# Mutating a minibinder against a diamine N-acetyltransferase

The target is a diamine N-acetyltransferase from the Terrabacteria group: MVRIEKLHEQNVKDCLHLKVTEDQDSFVSSFTESLAKAFIYYNQVTPFVIYNGTRVVGFILIRFNPDQNNYFIWQFLIDQHDQGKGYGEKALLQTIDWIRMDPRNQEIVTTYKIGNEKAVNLFNKFGFEQFEKIEDEVNVKLSL

The starting design was a 70-residue helical minibinder: SLESVIEFIEDNLDKIKSKEEAKEVIYEVLKDYFGDFDPRAERFLALADSLDLSDLREVLRAILPRLKSQ

Co-folded model of the target and the binder:
């Protein structure tokens, strides 16, 4: 039902409709910003499209940092009309499973802005622990 | 300068009338920016083929500033 698949030229258009709510715009980058990052840093990133059946419901962008042997979850977006249905949780599980297959990996890191309660709740469920807070952002990690 | 060309394109994105015009202009900028052996200019053409013009403009508005700030 819910699955991740790498972004490619044939599915990018299906992602352009992805939007968060207006009150989430300050916490979450748009898909087009994420696509720009994926284009510029193409050797360092892996973009995943999140499907429920045949329908695109979200997007995850991860970046491997070879200096620290970790993965950074750079973008994580569930469309506003698809939130609250467990799609993010299922996609995050599959992303973590994908990262575990990389023998170089020691940990997974991500950042979210203070006030993003959905991100706090989701990452806490998976055992991510805060290790740093800088201004309005919280850095969390999962040791593997 | 290449940065001046990028700024001109940014300021005139809404004036580009066809996807083919956009592709030609941007391809040369990307070749100049990344170099002749970098695959990103060709990869961009493949991406552009999958988008209509309005979507392509939106993507370019996100990409072009990042080419100036490196």
């Amino acid at each position: 039902m819910v699955r991740i698949e790498k972004l490619h030229e044939q599915n990018v258009k299906d992602c352009l409709h992805l939007k968060v709510t207006e009150d989430q715009d300050s916490f979450v980058s748009s898909f087009t910003e994420s696509l720009a990052k994926a284009f510029i840093y193409y050797n360092q990133v892996t973009p995943f499209v999140i499907y429920n059946g045949t329908r695109v419901v979200g997007f995850i962008l991860i970046r491997f940092n070879p200096d620290q042997n970790n993965y950074f979850i750079w973008q994580f977006l569930i469309d506003q009309h698809d939130q609250g249905k467990g799609y993010g949780e299922k996609a995050l599980l599959q992303t973590i499973d994908w990262i575990r297959m990389d023998p170089r990996n020691q940990e997974i890191v991500t950042t979210y802005k203070i006030g993003n309660e959905k991100a706090v709740n989701l990452f806490n469920k998976f055992g991510f622990e805060q290790f740093e807070k800088i201004e309005d952002e919280v850095n969390v990690k999962l040791s593997l | 300068s290449l940065e001046s060309v990028i700024e001109f394109i940014e300021d005139n994105l809404d004036k580009i009338k066809s996807k083919e015009e956009a592709k030609e202009v941007i391809y040369e900028v990307l070749k100049d920016y990344f170099g002749d052996f970098d695959p990103r200019a060709e990869r961009f053409l493949a991406l552009a083929d999958s988008l209509d013009l309005s979507d392509l403009r939106e993507v370019l508005r996100a990409i072009l500033p990042r080419l100036k700030s490196q």

The site centred on a target helix running from Thr32 to Tyr41, including the hydrophobic Leu35, Phe39 and Ile40. Beside it lay the loop carrying Tyr42 and a patch around Glu9, Val12, Lys13 and Leu16.

All structures and binding changes here were computed by a model that assesses predicted interfaces, and none was measured. Each trial mutated the working design, the best so far. Mutated residues belong to the binder, and the partners they touch belong to the target.

## Trial 1: I63S and R66Q

In helix 4, Ile63 packed against the target's Ala36 and Phe39, while Arg66 formed a salt bridge with Glu33. According to the prediction, the variant bound worse than the starting design. Ser63 touched Phe39 and Ile40, and Gln66 lost the bridge. A small polar serine probably covered this hydrophobic surface poorly.

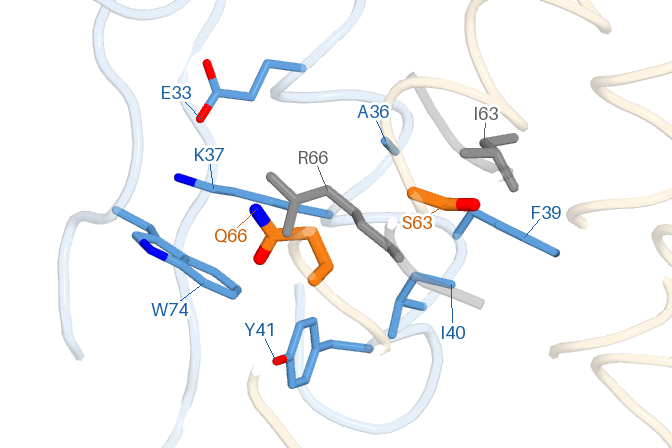
R66Q and I63S near target Glu33, Ala36 and Phe39, with old side chains gray, new ones orange and target residues blue. The close-ups each come from a single predicted structure, whose polar contacts are dashed; the text counts only contacts that most of the models share.

## Trial 2: L30M and F44Y

Leu30 in helix 2 and Phe44 in helix 3 both rested on the target's Phe39. Predicted binding improved, and the pair was carried forward. The pose shifted, and Met30 added a contact with Tyr42. Tyr44 reached Ala38, Phe39, Tyr42, Val45 and Pro47, hydrogen bonding to the Val45 backbone. This broader packing may explain the gain.

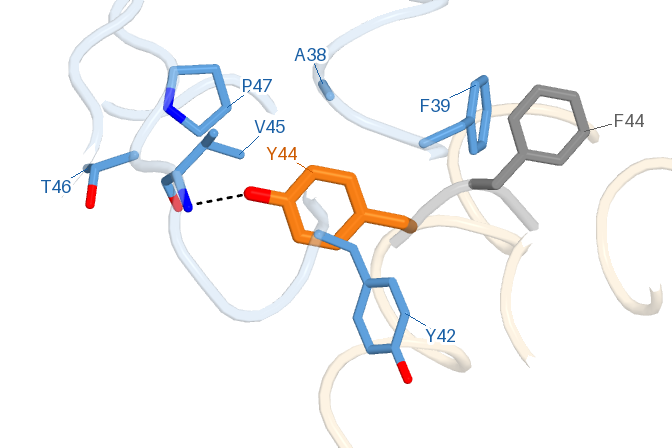
F44Y among target Phe39, Tyr42, Val45 and Pro47, with the old binder overlaid on the new pose.

## Trial 3: A46S, L51Y and R66K

Ala46 grazed the target's Glu9, loop residue Leu51 packed on Val12 and Leu16, and Arg66 lay against Lys37 and Ile40. Against the working design, the variant was predicted to lose heavily. No reliable pose emerged, so crowding by the larger Tyr51 remained only a guess.

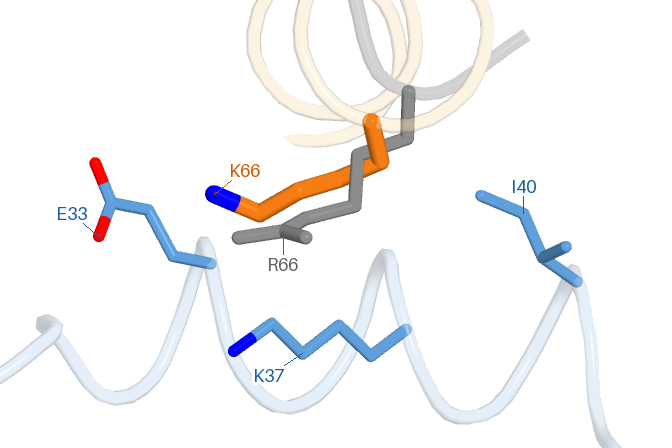
R66K beside target Glu33, Lys37 and Ile40.

## Trial 4: L47I and D55E

Leu47 in helix 3 contacted the target's Leu7, His8 and Val12, and Asp55 in helix 4 touched Leu16. Per the model, the mutations probably enhanced recognition, and both were kept. Ile47 held the same partners, while Glu55 added a salt bridge to Lys13, plausibly through its longer reach. Binder Tyr44 lost its Val45 hydrogen bond, suggesting that bond was dispensable.

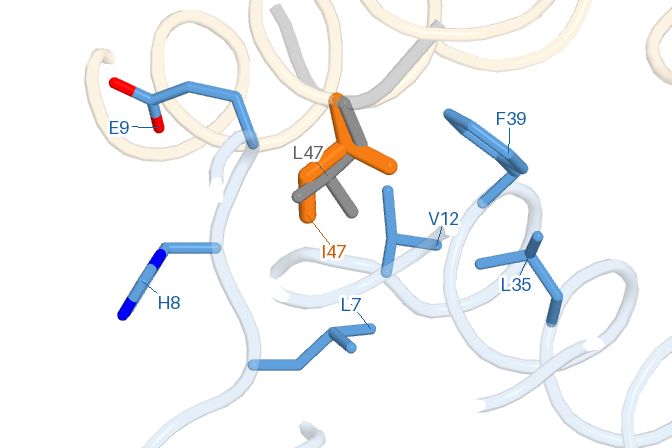
L47I near target Leu7, His8 and Val12.

## Trial 5: R40K and I63L

Arg40 in helix 3 touched the target's Tyr42 and hydrogen bonded to the Asn43 backbone. Ile63 covered Ala36 and Ile40. With these mutations, the modelled complex seemed more loosely bound. Lys40 retained only Tyr42, and Leu63 kept both partners. The contacts did not establish which mutation was responsible.

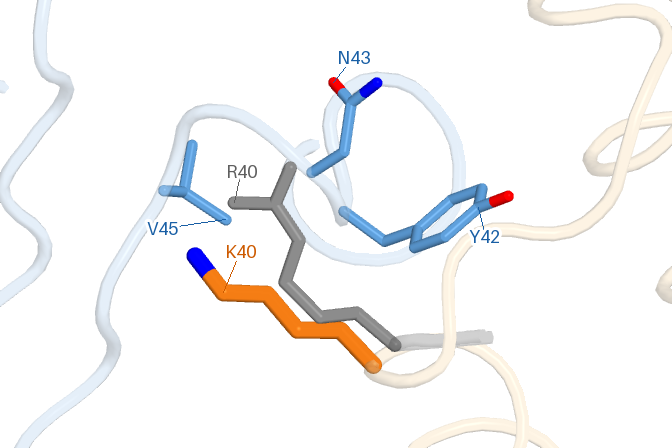
R40K beside target Tyr42 and Asn43.

## Trial 6: Y33F and L67F

Loop residue Tyr33 packed on the target's Ile40 and hydrogen bonded to Tyr41, while Leu67 in helix 4 also touched Ile40. The variant was predicted to bind worse than the working design. Neither phenylalanine held a steady contact. Losing both positions together may have hurt, although binder Val5 and Val29 now reached Ile40.

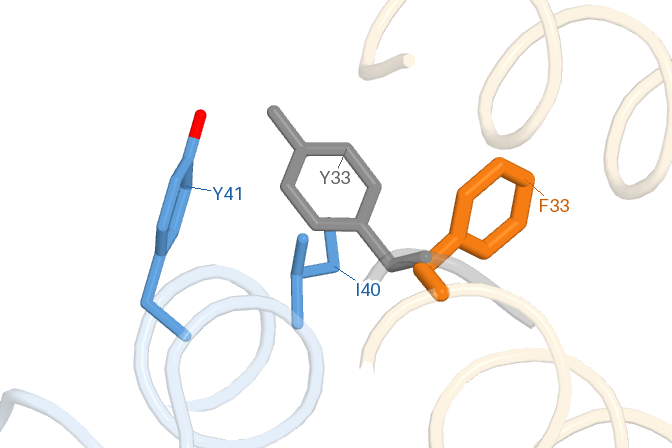
Y33F near target Ile40 and Tyr41.

## Trial 7: A41Q and I63L

Ala41 in helix 3 touched the target's Tyr42, and Ile63 sat on Ala36 and Ile40. Predicted binding was essentially unchanged, so the working design stayed. Both replacements kept their partners. Binder Tyr33 let go of the target, but Val29 and Phe34 gained contacts with Ile40, perhaps compensating.

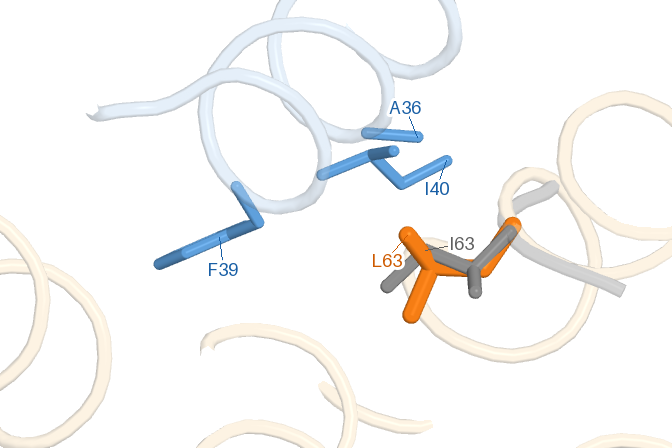
I63L against target Ala36, Phe39 and Ile40.

## Trial 8: R40G, S50A and I63V

Arg40 and Ser50, both in helix 3, hydrogen bonded to the target backbone at Asn43 and Glu9 respectively. Ile63 packed on Ala36 and Ile40. In the prediction, this variant likely lost to the working design. Both bonds vanished, while Val63 kept its partners. Trimming three side chains may have thinned the interface, and glycine also tends to destabilize helices.

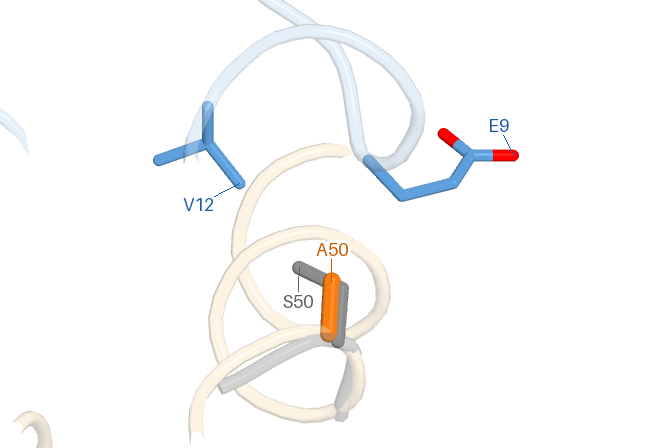
S50A beside target Glu9 and Val12.

## Trial 9: I26Y and V59H

Ile26 in helix 2 and Val59 in helix 4 both contacted the target's Phe39, with Val59 also touching Leu35. Per the model, the pair probably impaired recognition severely. The binder could not be placed with confidence. Larger, more polar rings plausibly fitted badly in this hydrophobic centre.

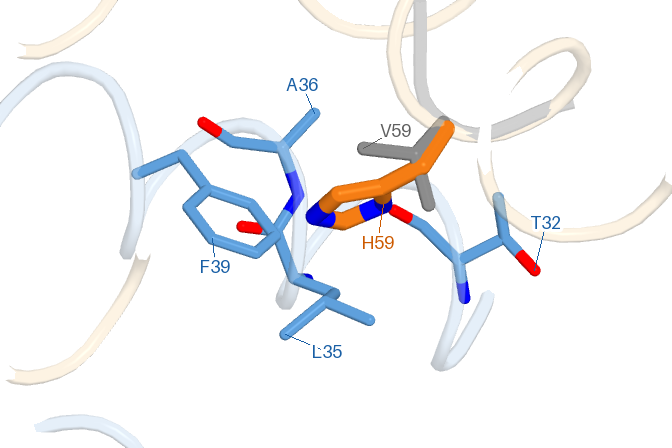
V59H near target Leu35 and Phe39, with the variant overlaid on the earlier pose.

## Trial 10: A46H and I63F

Ala46 in helix 3 touched the target's Glu9, and Ile63 covered Ala36 and Ile40. With both replaced, the predicted complex seemed less tightly bound. His46 still touched Glu9, and Phe63 even added Phe39. The contacts did not explain the decline, though the rings may have been awkward to accommodate.

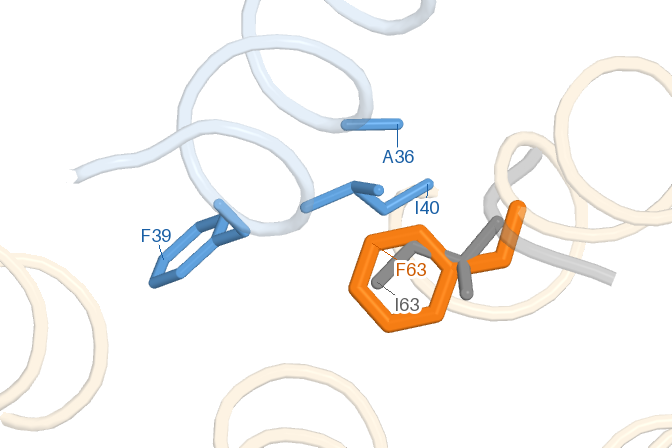
I63F against target Ala36, Phe39 and Ile40.

## Trial 11: M30W and D38V

Met30 packed on the target's Phe39 and Tyr42. Loop residue Asp38 touched Tyr42 and Asn43, with a backbone hydrogen bond to Tyr42. According to the prediction, the variant bound far worse. Trp30 gained a hydrogen bond to the Phe39 backbone, but Val38 only brushed Tyr42, and binder Phe34 changed partners. Disturbing the binder's loop probably outweighed the new bond.

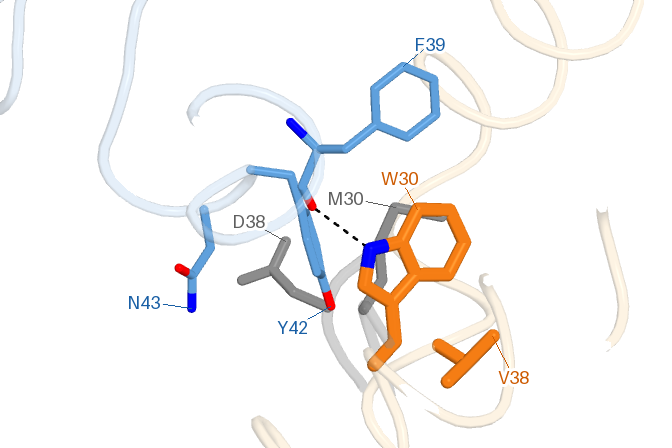
M30W and D38V around target Phe39, Tyr42 and Asn43.

## Trial 12: A48R, E55R and A62Q

Ala48 in helix 3 touched the target's Phe39, Glu55 paired with Lys13, and Ala62 in helix 4 grazed Thr32, Glu33 and Ala36. Predicted binding deteriorated sharply, leaving no dependable pose. Arg55 would face a like charge, and Arg48 would bring bulk and charge to a hydrophobic spot. Either could have contributed.

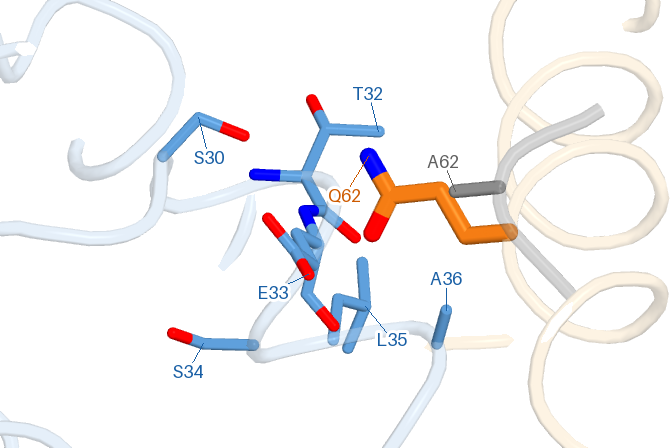
A62Q near target Thr32, Glu33 and Ala36, with the variant overlaid on the earlier pose.

## Trial 13: D38Y and A41D

Asp38 lay along the target's Tyr42 and Asn43, and Ala41 also touched Tyr42. Against the working design, the pair likely lost on predicted binding. Both new residues only skimmed Tyr42, and binder Arg40 lost its hold too. As in trial 11, replacing Asp38 may have unsettled the loop, since aspartate often stabilizes turns leading into helices.

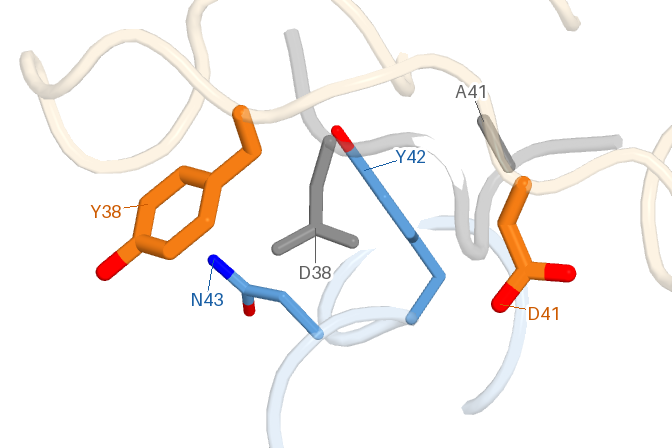
D38Y and A41D beside target Tyr42 and Asn43.

## Trial 14: Y33I, L51A and D52K

Among these loop residues, Tyr33 contacted the target's Ile40 and Tyr41, Leu51 packed on Val12, and Asp52 just reached Lys13. Per the model, recognition probably suffered greatly. No trustworthy pose was found. Reduced packing and repulsion between binder Lys52 and target Lys13 were both possible causes.

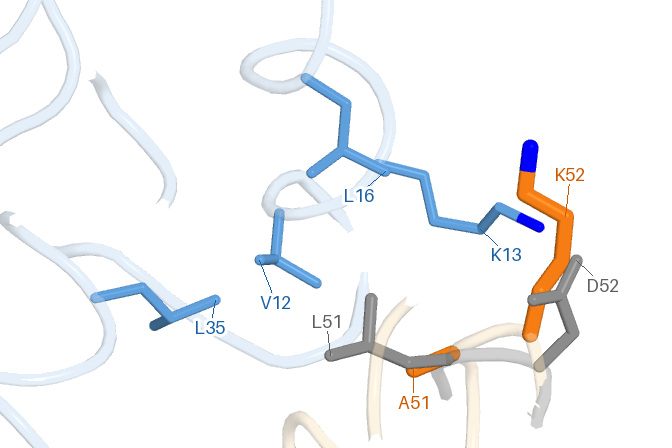
D52K and L51A near target Val12 and Lys13, with the variant overlaid on the earlier pose.

## Trial 15: F34H and D49N

Loop residue Phe34 touched the target's Tyr41, Asn43 and Gln44, while Asp49 in helix 3 had no lasting partner. The modelled complex seemed just as tightly bound, and neither mutation was kept. His34 hydrogen bonded to the Ile40 backbone and packed on Tyr42 and Asn43, apparently an even trade. Asn49 stayed unengaged.

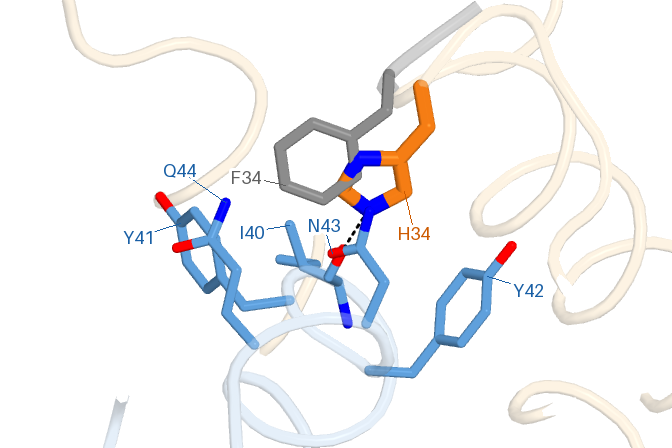
F34H near target Ile40, Tyr42 and Asn43.

## Trial 16: R40E, A41Q and R66V

Arg40 engaged the target's Tyr42 and Asn43, and Ala41 touched Tyr42. Arg66 packed on Ile40, Tyr41 and the like-charged Lys37. This variant was predicted to bind better and became the working design.

Val66 kept Lys37 and Ile40 without the positive charge, which may have relieved repulsion. Gln41 stayed on Tyr42, while Glu40 hardly reached it. Binder Asp32 gained a hydrogen bond to Tyr42, and Val29 and Phe34 replaced Tyr33 on Ile40. No single mutation could be credited.

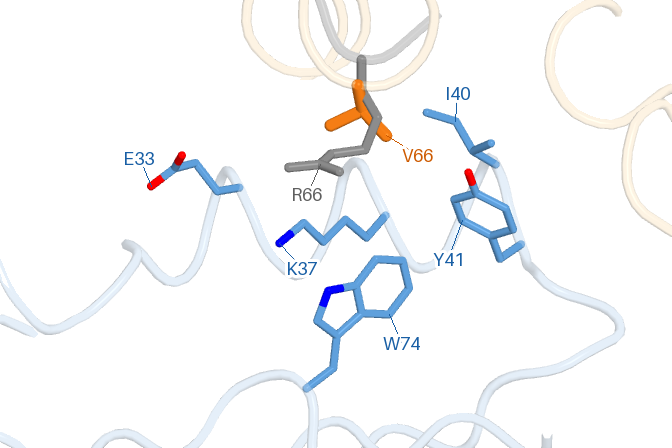
R66V beside target Lys37, Ile40 and Tyr41.

## Trial 17: F34H and V59L

Phe34 now packed on the target's Ile40 and Tyr41, with a backbone hydrogen bond to Gln44. Val59 touched Leu35 and Phe39. Predicted binding deteriorated. His34 again bonded to the Ile40 backbone and Leu59 added Ala36, but binder Asp32 and Gly35 lost their hydrogen bonds. Histidine may have suited the rearranged loop less well, or leucine may have been too large.

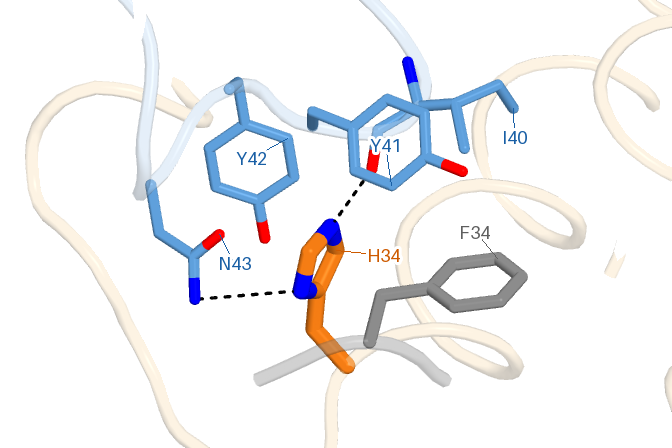
F34H near target Ile40, Tyr41 and Tyr42, with the old binder overlaid on the new pose.

## The resulting design

The best design came from trial 16 and carried L30M, R40E, A41Q, F44Y, L47I, D55E and R66V. It had a confidently modelled interface and was predicted to bind far better than the start.

Its sequence was: SLESVIEFIEDNLDKIKSKEEAKEVIYEVMKDYFGDFDPEQERYLAIADSLDLSELREVLRAILPVLKSQ

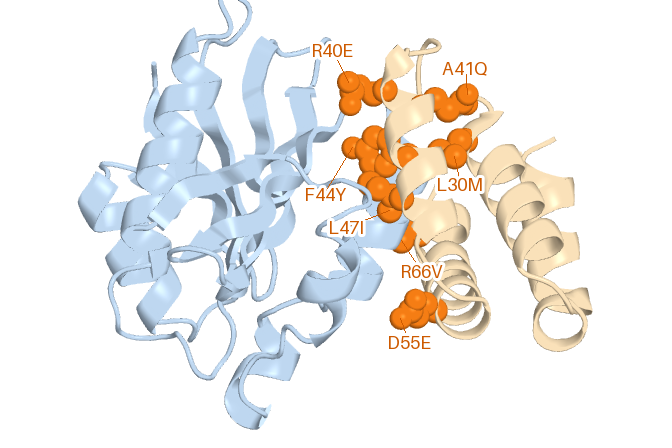
The whole complex, with the target pale blue, the binder pale orange and side chains that differ from the start as orange spheres.

## What this target wants

The predictions favor hydrophobic cover for the target's Phe39 and Ile40. Binder Ile26, Met30, Tyr44, Ala48 and Val59 surrounded Phe39, while Val29, Phe34, Ile63, Val66 and Leu67 covered Ile40. Aliphatic side chains suited most of these positions, with aromatics at 34 and 44.

At the edges, the predictions favor aliphatic residues at binder positions 47 and 51 against target Val12, glutamate at 55 facing Lys13, and an uncharged residue at 66 beside Lys37. They also favor retaining Asp38 and the binder loop's backbone hydrogen bonds to target Tyr42, Asn43 and Gln44.

Changes to avoid include larger rings at binder positions 26, 30, 51, 59 and 63, serine at 63, bulky charge at 48, and positive charge near the target's Lys13. Because every trial combined mutations, these predicted preferences are firmer for the combinations than for any single residue.